Researcher: The target is an HMA domain-containing protein from Marinomonas.

Target sequence: MDRSAFTNKLSHKFSGVTVENASLVEDALRAYQGVQFVQVKLQKSLIRLNYDVQLTNLDELMDLLAEFDVTKYQRSLWWKWRWRFAKQIEQNIKANAAHVPHCCGKAPSSARRR

Starting minibinder: HEFEELQEELFELLDQLIELAEQQGSLNPNAMEMFQEMREYIRRIKSIREAREFMSFLRFQIRQLRAAQQQ

The two are predicted to dock like this:
């Protein structure tokens, strides 16, 4: 099973990331279960995240960020819509993961799917 | 003429996005409200640059929704 198939990628603007907390934020996210990649772009107030939807989700990661007073930017319509799509994509990947039993021992073809 | 053509393409892209959301069972009342907001936004776009930027935004979202469905 390829772990990238369950990876969701987020790039979103956040309020509250400062020169004082950027390293702590990166370290906390990198240590969190299921987080595969973190990049804080302080100049643009962006956080880039790759994470495994089977191990964590955006709500949990946002709760973690809230401990640093870091919150998602939603002051413009585009950023609000962008977040809604990120949540939907997470749910779609999660739904696909639930339907993939890794059962390679079965007949290669028409067993019904078996 | 060019702006009007871009605006028509924007409405077509939005319709594709709505159709995808419907096919995936994601067209709940909150999603419908968001899509209505997007439709009103397209009507208010005032420049070719903004129209092209929003076109890229919609195309990106369409690709992401299709990719997530097809994994």
């Amino acid at each position: 099973m390829d772990r990238s198939a369950f990876t969701n990628k987020l790039s979103h603007k956040f309020s509250g990331v400062t020169v004082e907390n950027a390293s702590l934020v990166e370290d906390a996210l990198r240590a969190y279960q299921g987080v595969q990649f973190v990049q804080v772009k302080l100049q643009k107030s962006l956080i880039r995240l790759n994470y495994d939807v089977q191990l964590t989700n955006l709500d949990e990661l946002m709760d973690l960020l809230a401990e640093f007073d870091v919150t998602k930017y939603q002051r413009s319509l585009w950023w609000k819509w962008r977040w809604r799509f990120a949540k939907q994509i997470e749910q779609n990947i999660k739904a696909n993961a639930a339907h993939v039993p890794h059962c390679c021992g079965k007949a290669p073809s028409s067993a019904r799917r078996r | 003429h060019e702006f009007e053509e871009l605006q028509e393409e924007l409405f077509e892209l939005l319709d594709q996005l709505i159709e995808l959301a419907e096919q995936q069972g994601s067209l709940n009342p909150n999603a419908m409200e968001m899509f209505q907001e997007m439709r009103e936004y397209i009507r208010r776009i005032k420049s070719i640059r903004e129209a092209r930027e929003f076109m890229s935004f919609l195309r990106f979202q369409i690709r992401q929704l299709r990719a997530a469905q097809q994994q």

Modeller: All structures and binding effects discussed here are predicted by computation rather than measured in a laboratory.

Researcher: The first design changes binder Met34 to Val. The methionine, in helix 2, lies against target Trp81, Arg84 and Phe85. What happens?

Modeller: The substitution is predicted to impair binding, and no reliable bound arrangement emerges. Short, branched valine probably cannot match methionine's reach, and it is less suited to a helix.

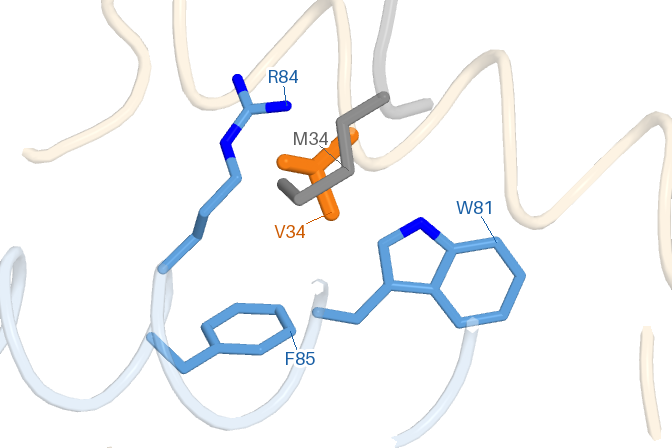
Met34 to Val beside target Trp81, Arg84 and Phe85, with the old side chain gray, the new one orange and target residues blue. Here and below, any dashes link polar atoms that lie close in one sampled model; the discussion ignores those that don't recur across predictions.

Researcher: What about binder Met34 to Gln, at that same site, plus Ala68 to Leu in helix 3, where alanine grazes target Ile89?

Modeller: This design underperforms in silico, and its placement is uncertain. Glutamine's polar amide may sit poorly against the target's aromatic rings, though the leucine could also be responsible.

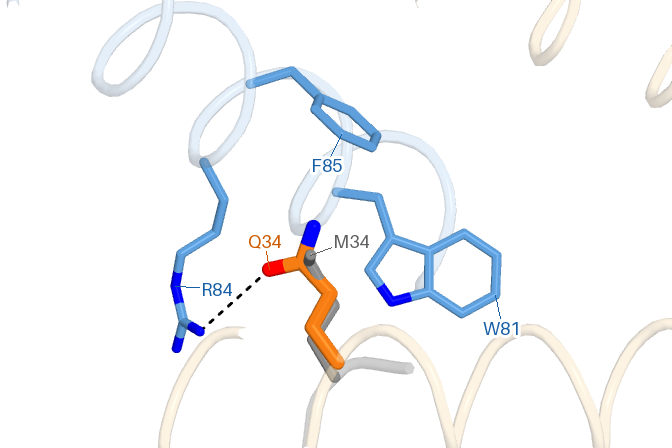
Met34 to Gln with target Trp81, Arg84 and Phe85.

Researcher: Next are binder Gln24 to Glu and Tyr41 to His. Gln24, in helix 1, brushes target Asn92. Tyr41, in helix 2, hydrogen-bonds to target Trp78 and rests against both it and Trp81.

Modeller: The pair is predicted to impair binding, with no dependable docking geometry. Histidine, smaller and more polar, may cover the tryptophans less well, but the added charge at 24 is another candidate.

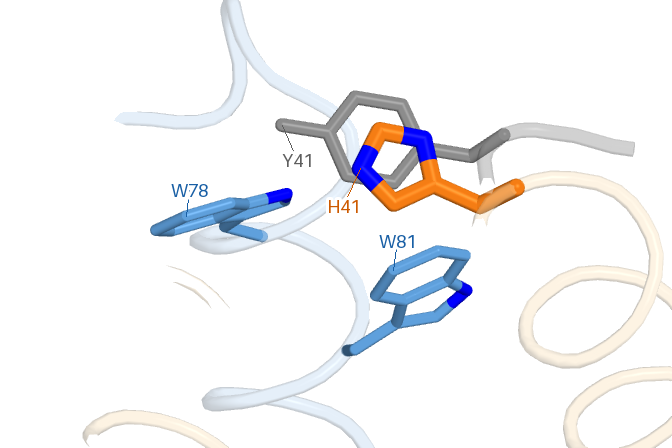
Tyr41 to His near target Trp78 and Trp81.

Researcher: And binder Asn28 to Glu with Gln64 to Met? Asn28 is a loop residue without a steady partner, while Gln64, in helix 3, skims target Ile89.

Modeller: Predicted binding is essentially unchanged, so the starting sequence remains the working design. The glutamate just reaches target Gln91, and the methionine still only skims Ile89. Both contacts seem too marginal to matter.

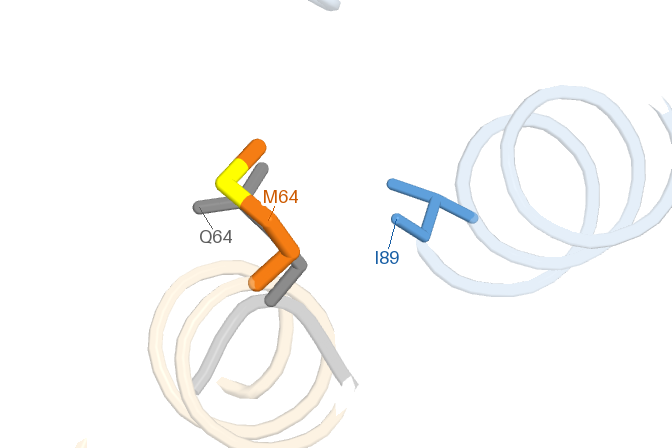
Gln64 to Met beside target Ile89.

Researcher: Suppose binder Met34 to Val comes with Tyr41 to Phe, altering the residues against target Trp81, Arg84 and Phe85 and against Trp78 and Trp81, respectively.

Modeller: That underperforms badly in silico, and the binder has no trustworthy placement. Phenylalanine lacks tyrosine's hydrogen-bonding hydroxyl, but Val34 is unfavorable even alone, so this says little about Phe41 by itself.

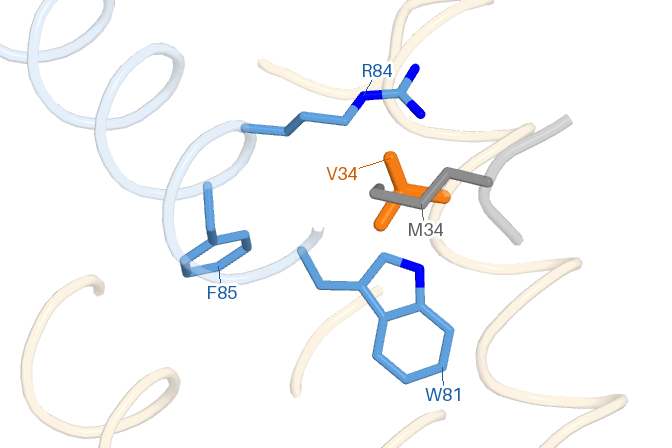
Met34 to Val, shown with target Trp81, Arg84 and Phe85.

Researcher: How does binder Ala31 to Met fare? This helix 2 alanine has no consistent contact with the target.

Modeller: It is predicted to improve binding greatly, giving a new working design. Met31 settles against target Phe85 and Gln88. Its long, flexible, nonpolar side chain probably fills space that alanine leaves empty, extending the hydrophobic interface.

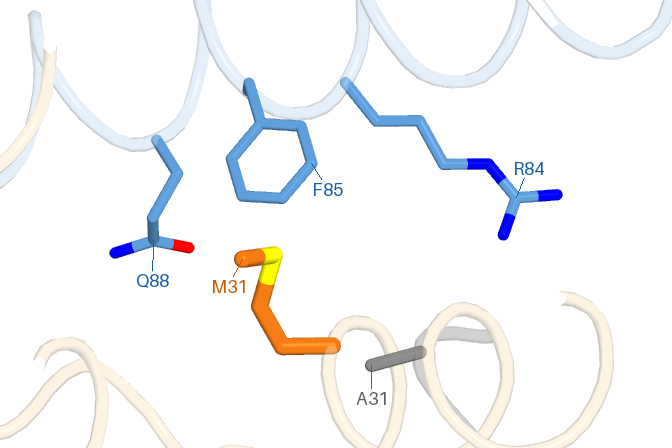
Ala31 to Met among target Arg84, Phe85 and Gln88.

Researcher: On that background, take binder Glu53 to Lys and Phe60 to Tyr, both in helix 3. Glu53 leans on target Trp78, and Phe60 on target Arg82.

Modeller: There is no appreciable change in silico, and neither substitution is kept. Each new residue retains its predecessor's partner. The charge reversal and extra hydroxyl may simply be tolerated, although opposing effects could cancel.

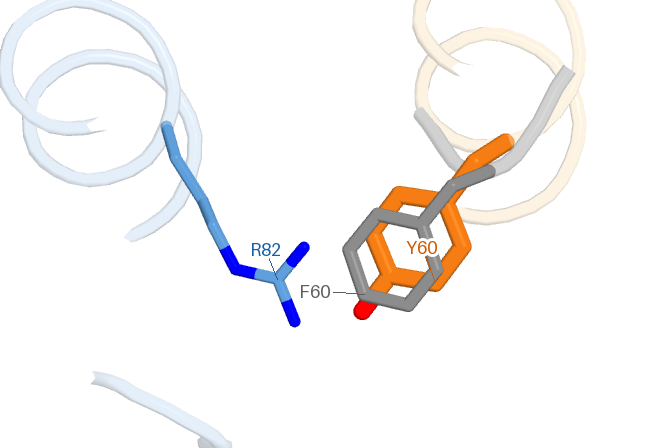
Phe60 to Tyr next to target Arg82.

Researcher: What of binder Glu53 to Arg with Gln61 to Tyr? The glutamate meets target Trp78, and the glutamine, also in helix 3, meets target Phe85.

Modeller: Together they outperform the working design in silico, and both carry forward. Tyr61 lies against target Arg82 as well as Phe85, while Arg53 only grazes Trp78. Binder Phe60 loses its contact with Arg82, and the binder backbone at Ala68 gains a hydrogen bond to target Asn96. An aromatic ring plausibly suits the surface between arginine and phenylalanine, but neither substitution is isolated.

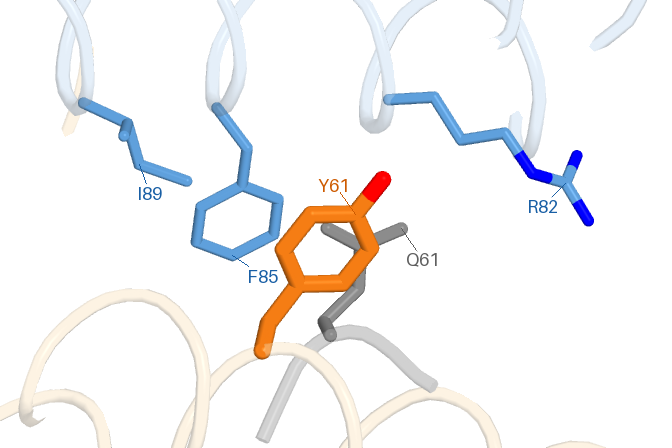
Gln61 to Tyr with target Arg82, Phe85 and Ile89.

Researcher: Now consider binder Met34 to Val with Phe35 to Trp. Met34 spans target Trp81, Arg84 and Phe85, whereas its neighbor now only brushes Phe85.

Modeller: The prediction is that they impair binding. Trp35 presses against target Phe85, but Val34 retains only Trp81 and Arg84. The binder backbone at Asn30 gains a hydrogen bond to Arg84, while binder Ser26 loses its packing with target Gln88 and its bond to Asn92. The larger ring apparently cannot make up for shortening residue 34.

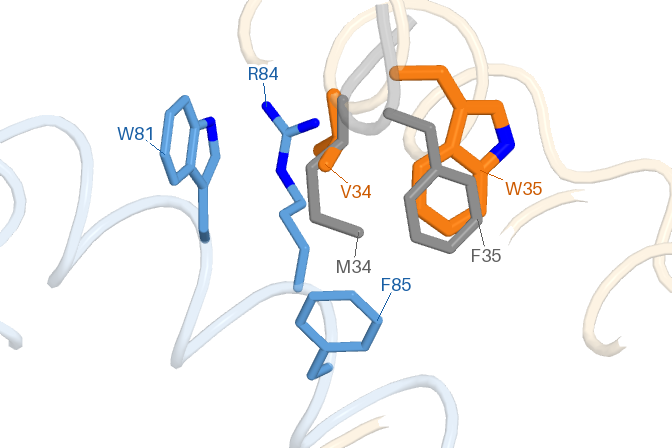
Met34 to Val and Phe35 to Trp facing target Trp81, Arg84 and Phe85.

Researcher: Then binder Ser26 to Asp and Met38 to Gln? The loop serine nestles against target Gln88 and hydrogen-bonds to it and Asn92. Met38, in helix 2, contacts target Trp81 and Phe85.

Modeller: These are predicted to impair binding severely, leaving the bound arrangement unresolved. Aspartate cannot donate a hydrogen bond as serine's hydroxyl does, and glutamine brings polarity to an aromatic patch. Either could explain it.

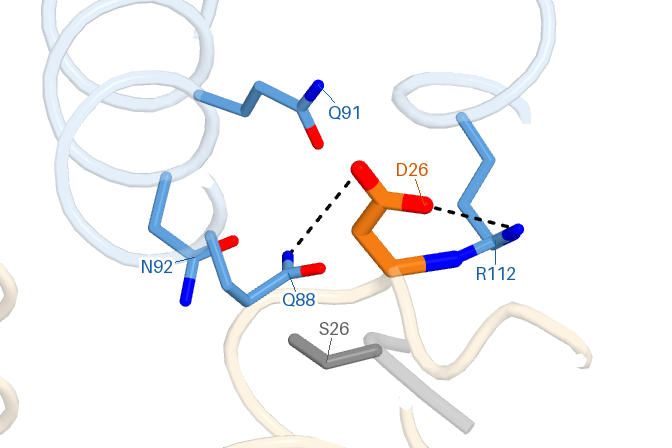
Ser26 to Asp near target Gln88, Gln91, Asn92 and Arg112.

Researcher: In helix 3, what about binder Tyr61 to Phe and Leu65 to Val? Tyr61 rests on target Arg82 and Phe85, and Leu65 on target Ile89.

Modeller: The combination underperforms in silico. Phe61 keeps both partners, but Val65 contacts Phe85 instead of Ile89. Binder Met34 and Met38 lose Phe85, and the backbone bond to target Asn96 disappears. Trimming these side chains seems to disturb packing across the interface.

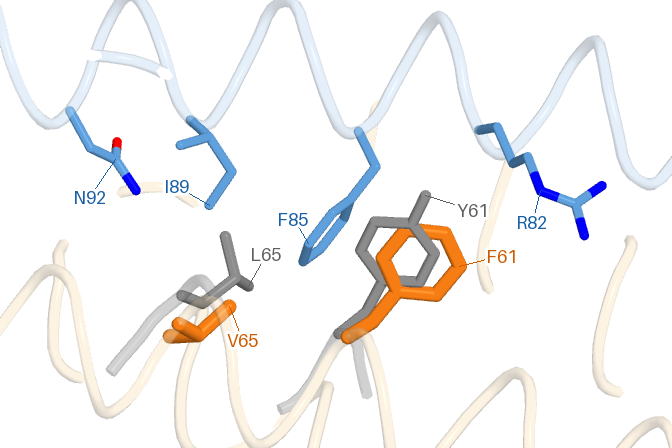
Tyr61 to Phe and Leu65 to Val with target Arg82, Phe85, Ile89 and Asn92.

Researcher: And binder Tyr61 to Phe, beside target Arg82 and Phe85, paired with Phe35 to Ser, where the ring lightly touches Phe85?

Modeller: This too is predicted to impair binding. Ser35 has no lasting target contact, and Phe61 keeps its partners. Binder Leu65 picks up target Phe85 and binder Ala68 picks up Ile89, yet the methionines at 34 and 38 again lose Phe85. That shared loss hints that Tyr61's hydroxyl helps position the helices, though both designs contain another substitution.

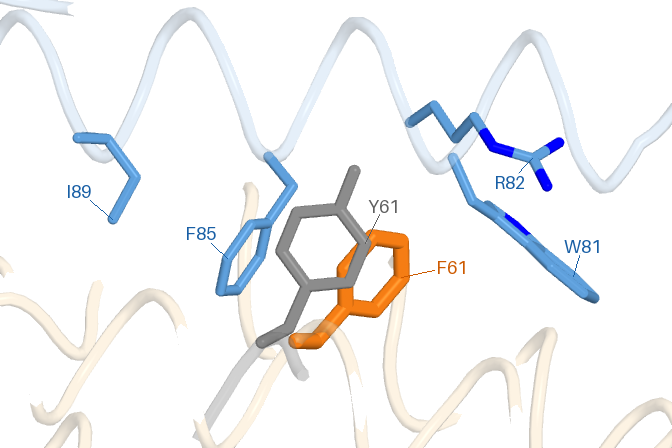
Tyr61 to Phe among target Trp81, Arg82, Phe85 and Ile89.

Researcher: Next come binder Glu37 to Trp and Met38 to Ser. Glu37, in helix 2, lies along target Trp81 and hydrogen-bonds to it; Met38 touches Trp81 and Phe85.

Modeller: The design underperforms by a wide margin in silico, with no credible placement. Serine probably leaves a gap beside the target's rings, while bulky tryptophan cannot reproduce glutamate's hydrogen bond. Their shares are unclear.

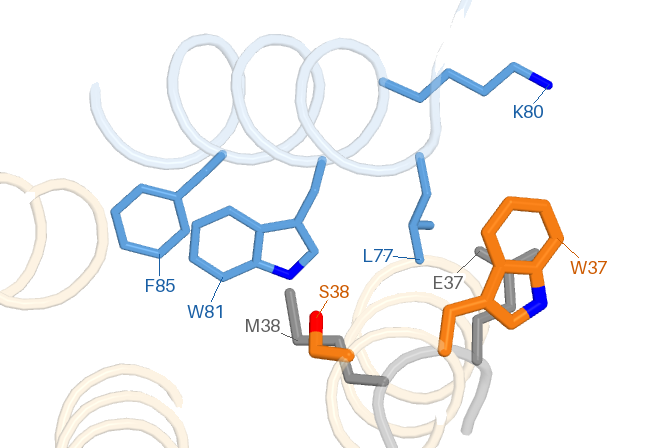
Glu37 to Trp and Met38 to Ser near target Leu77, Lys80, Trp81 and Phe85.

Researcher: How about binder Arg44 to Tyr and Phe54 to Val? Arg44, in helix 2, grazes target Leu77. Phe54, in helix 3, sits against target Trp78 and Trp81.

Modeller: They are predicted to impair binding sharply. Tyr44 finds no steady partner, Val54 reaches only Trp78, and binder Tyr41 loses its hydrogen bond to that residue. Removing a ring that spans the tryptophans is the likelier cause, though unproven.

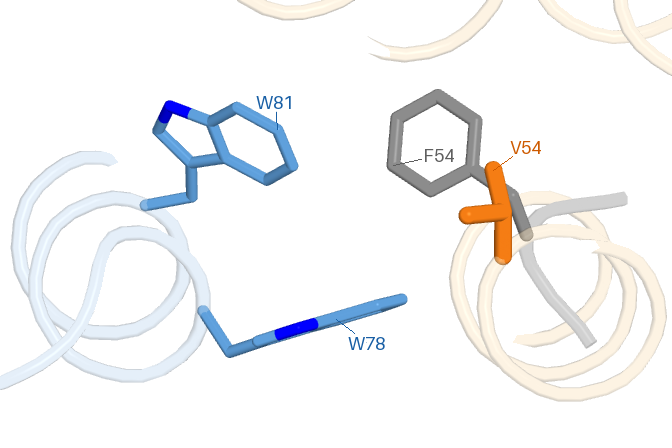
Phe54 to Val beside target Trp78 and Trp81.

Researcher: Take binder Met31 to Val with Arg53 to Val. Met31 contacts target Phe85 and Gln88, and Arg53 skims target Trp78.

Modeller: In silico, this underperforms heavily. Val53 rests on Trp78 and binder Leu65 gains Phe85, but Val31 merely brushes target Arg84. Hydrogen bonds from binder Ser26 to target Asn92 and binder Asn28 to target Gln88 vanish. Like alanine, valine is probably too short at 31, although Val53 may contribute.

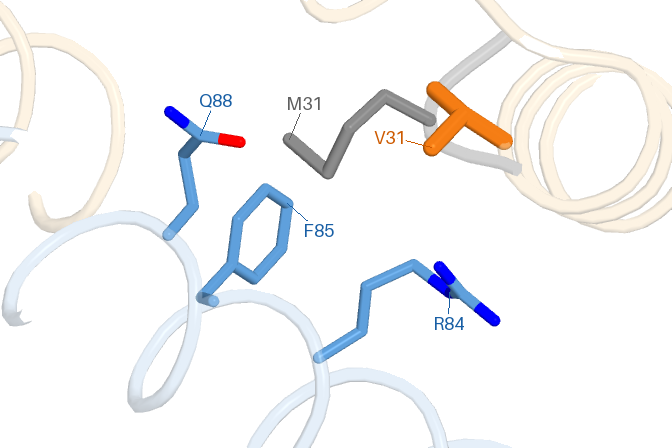
Met31 to Val with target Arg84, Phe85 and Gln88.

Researcher: What about binder Tyr41 to Phe with Ala68 to Val? Tyr41 contacts target Trp78 and Trp81, hydrogen-bonding to the former, and Ala68's backbone bonds to target Asn96.

Modeller: This pair is predicted to improve binding and becomes the working design. Phe41 keeps both tryptophan contacts without the hydrogen bond. Val68 retains the backbone bond and adds packing against target Asn92 and Ile93. That extra nonpolar surface may supply the gain, though the substitutions are not separated. The hydroxyl at 41 appears dispensable here.

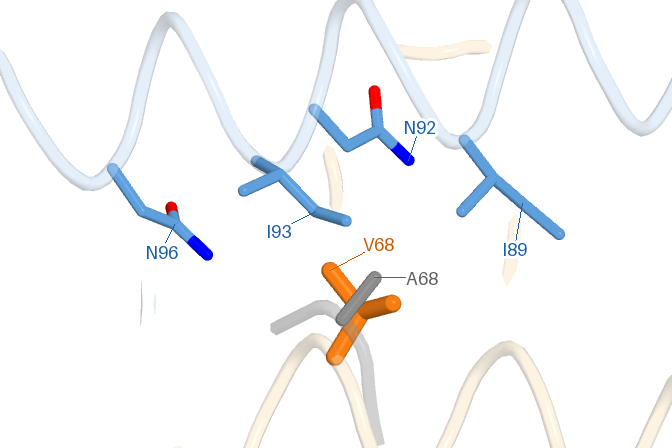
Ala68 to Val near target Ile89, Asn92, Ile93 and Asn96.

Researcher: And binder Glu37 to Val alone? Besides lying against and hydrogen-bonding to target Trp81, the glutamate now forms a salt bridge with target Arg84.

Modeller: It underperforms in silico. Val37 makes only glancing contact with target Leu77 and Trp81. Losing both polar interactions probably explains this: the site seems to need reach and a carboxylate more than added hydrophobicity.

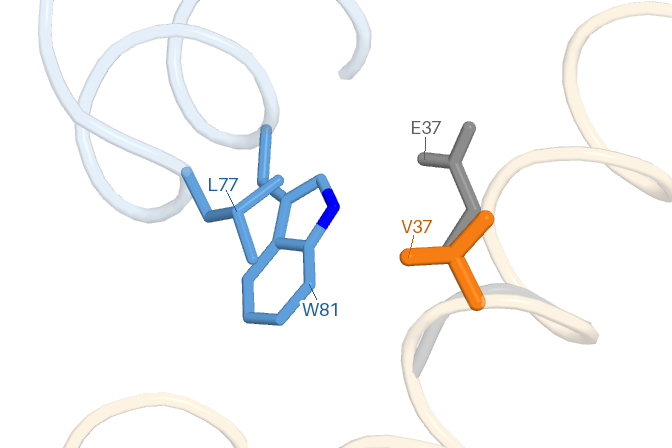
Glu37 to Val beside target Leu77 and Trp81, with the old binder laid onto the new pose.

Researcher: Consider binder Met34 to Leu and Met38 to Phe. Both methionines contact target Trp81 and Phe85, and Met34 also touches Arg84.

Modeller: These are predicted to impair binding substantially. Both replacements keep those partners, but the binder shifts. Its Phe35 gains target Phe85, while its Glu37 loses packing with Trp81 and its Phe57 loses Arg82. Branched or rigid side chains may fit less well than flexible methionine, despite being hydrophobic.

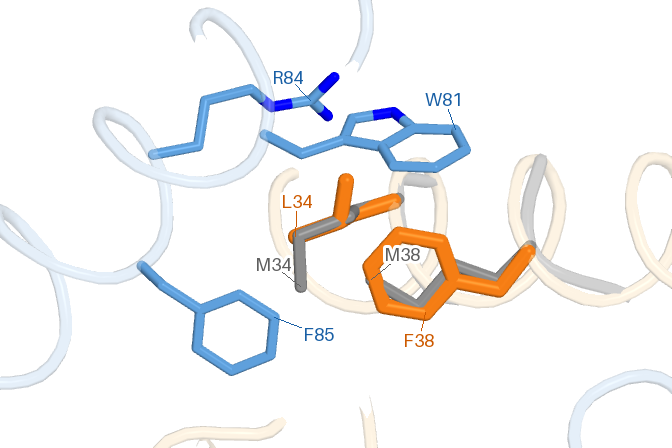
Met34 to Leu and Met38 to Phe with target Trp81, Arg84 and Phe85, the old binder laid onto the new pose.

Researcher: Which design comes out best overall?

Modeller: The one carrying binder Ala31 to Met, Tyr41 to Phe, Glu53 to Arg, Gln61 to Tyr and Ala68 to Val. It far outperforms the start in silico, with a confidently modelled interface.

Final sequence: HEFEELQEELFELLDQLIELAEQQGSLNPNMMEMFQEMREFIRRIKSIREARRFMSFLRFYIRQLRAVQQQ

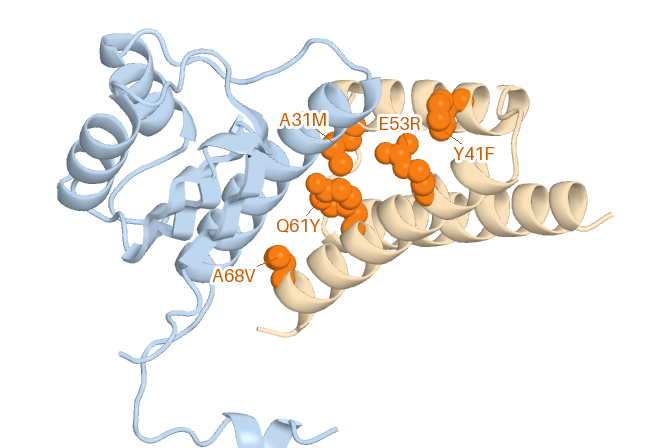
The whole final complex, with the target pale blue, the binder pale orange and side chains that differ from the start as orange spheres.

Researcher: What does this target want from a binder?

Modeller: The predictions favor close nonpolar cover over target Trp78, Trp81 and Phe85. That means flexible methionines at binder 31, 34 and 38, and aromatic rings at 41, 54 and 57. Binder Tyr61, Leu65 and Val68 extend the packing along target Arg82, Ile89 and Ile93.

Around this core, they favor binder Glu37 for target Trp81 and Arg84, and hydrogen-bonding residues at binder 24, 26 and 28 for target Gln88 and Asn92. They disfavor shortening the core side chains, making them polar, stiffening the methionines at 34 and 38, or removing the carboxylate at 37. The evidence is clearest for binder 31, 34 and 37, where substitutions appear singly.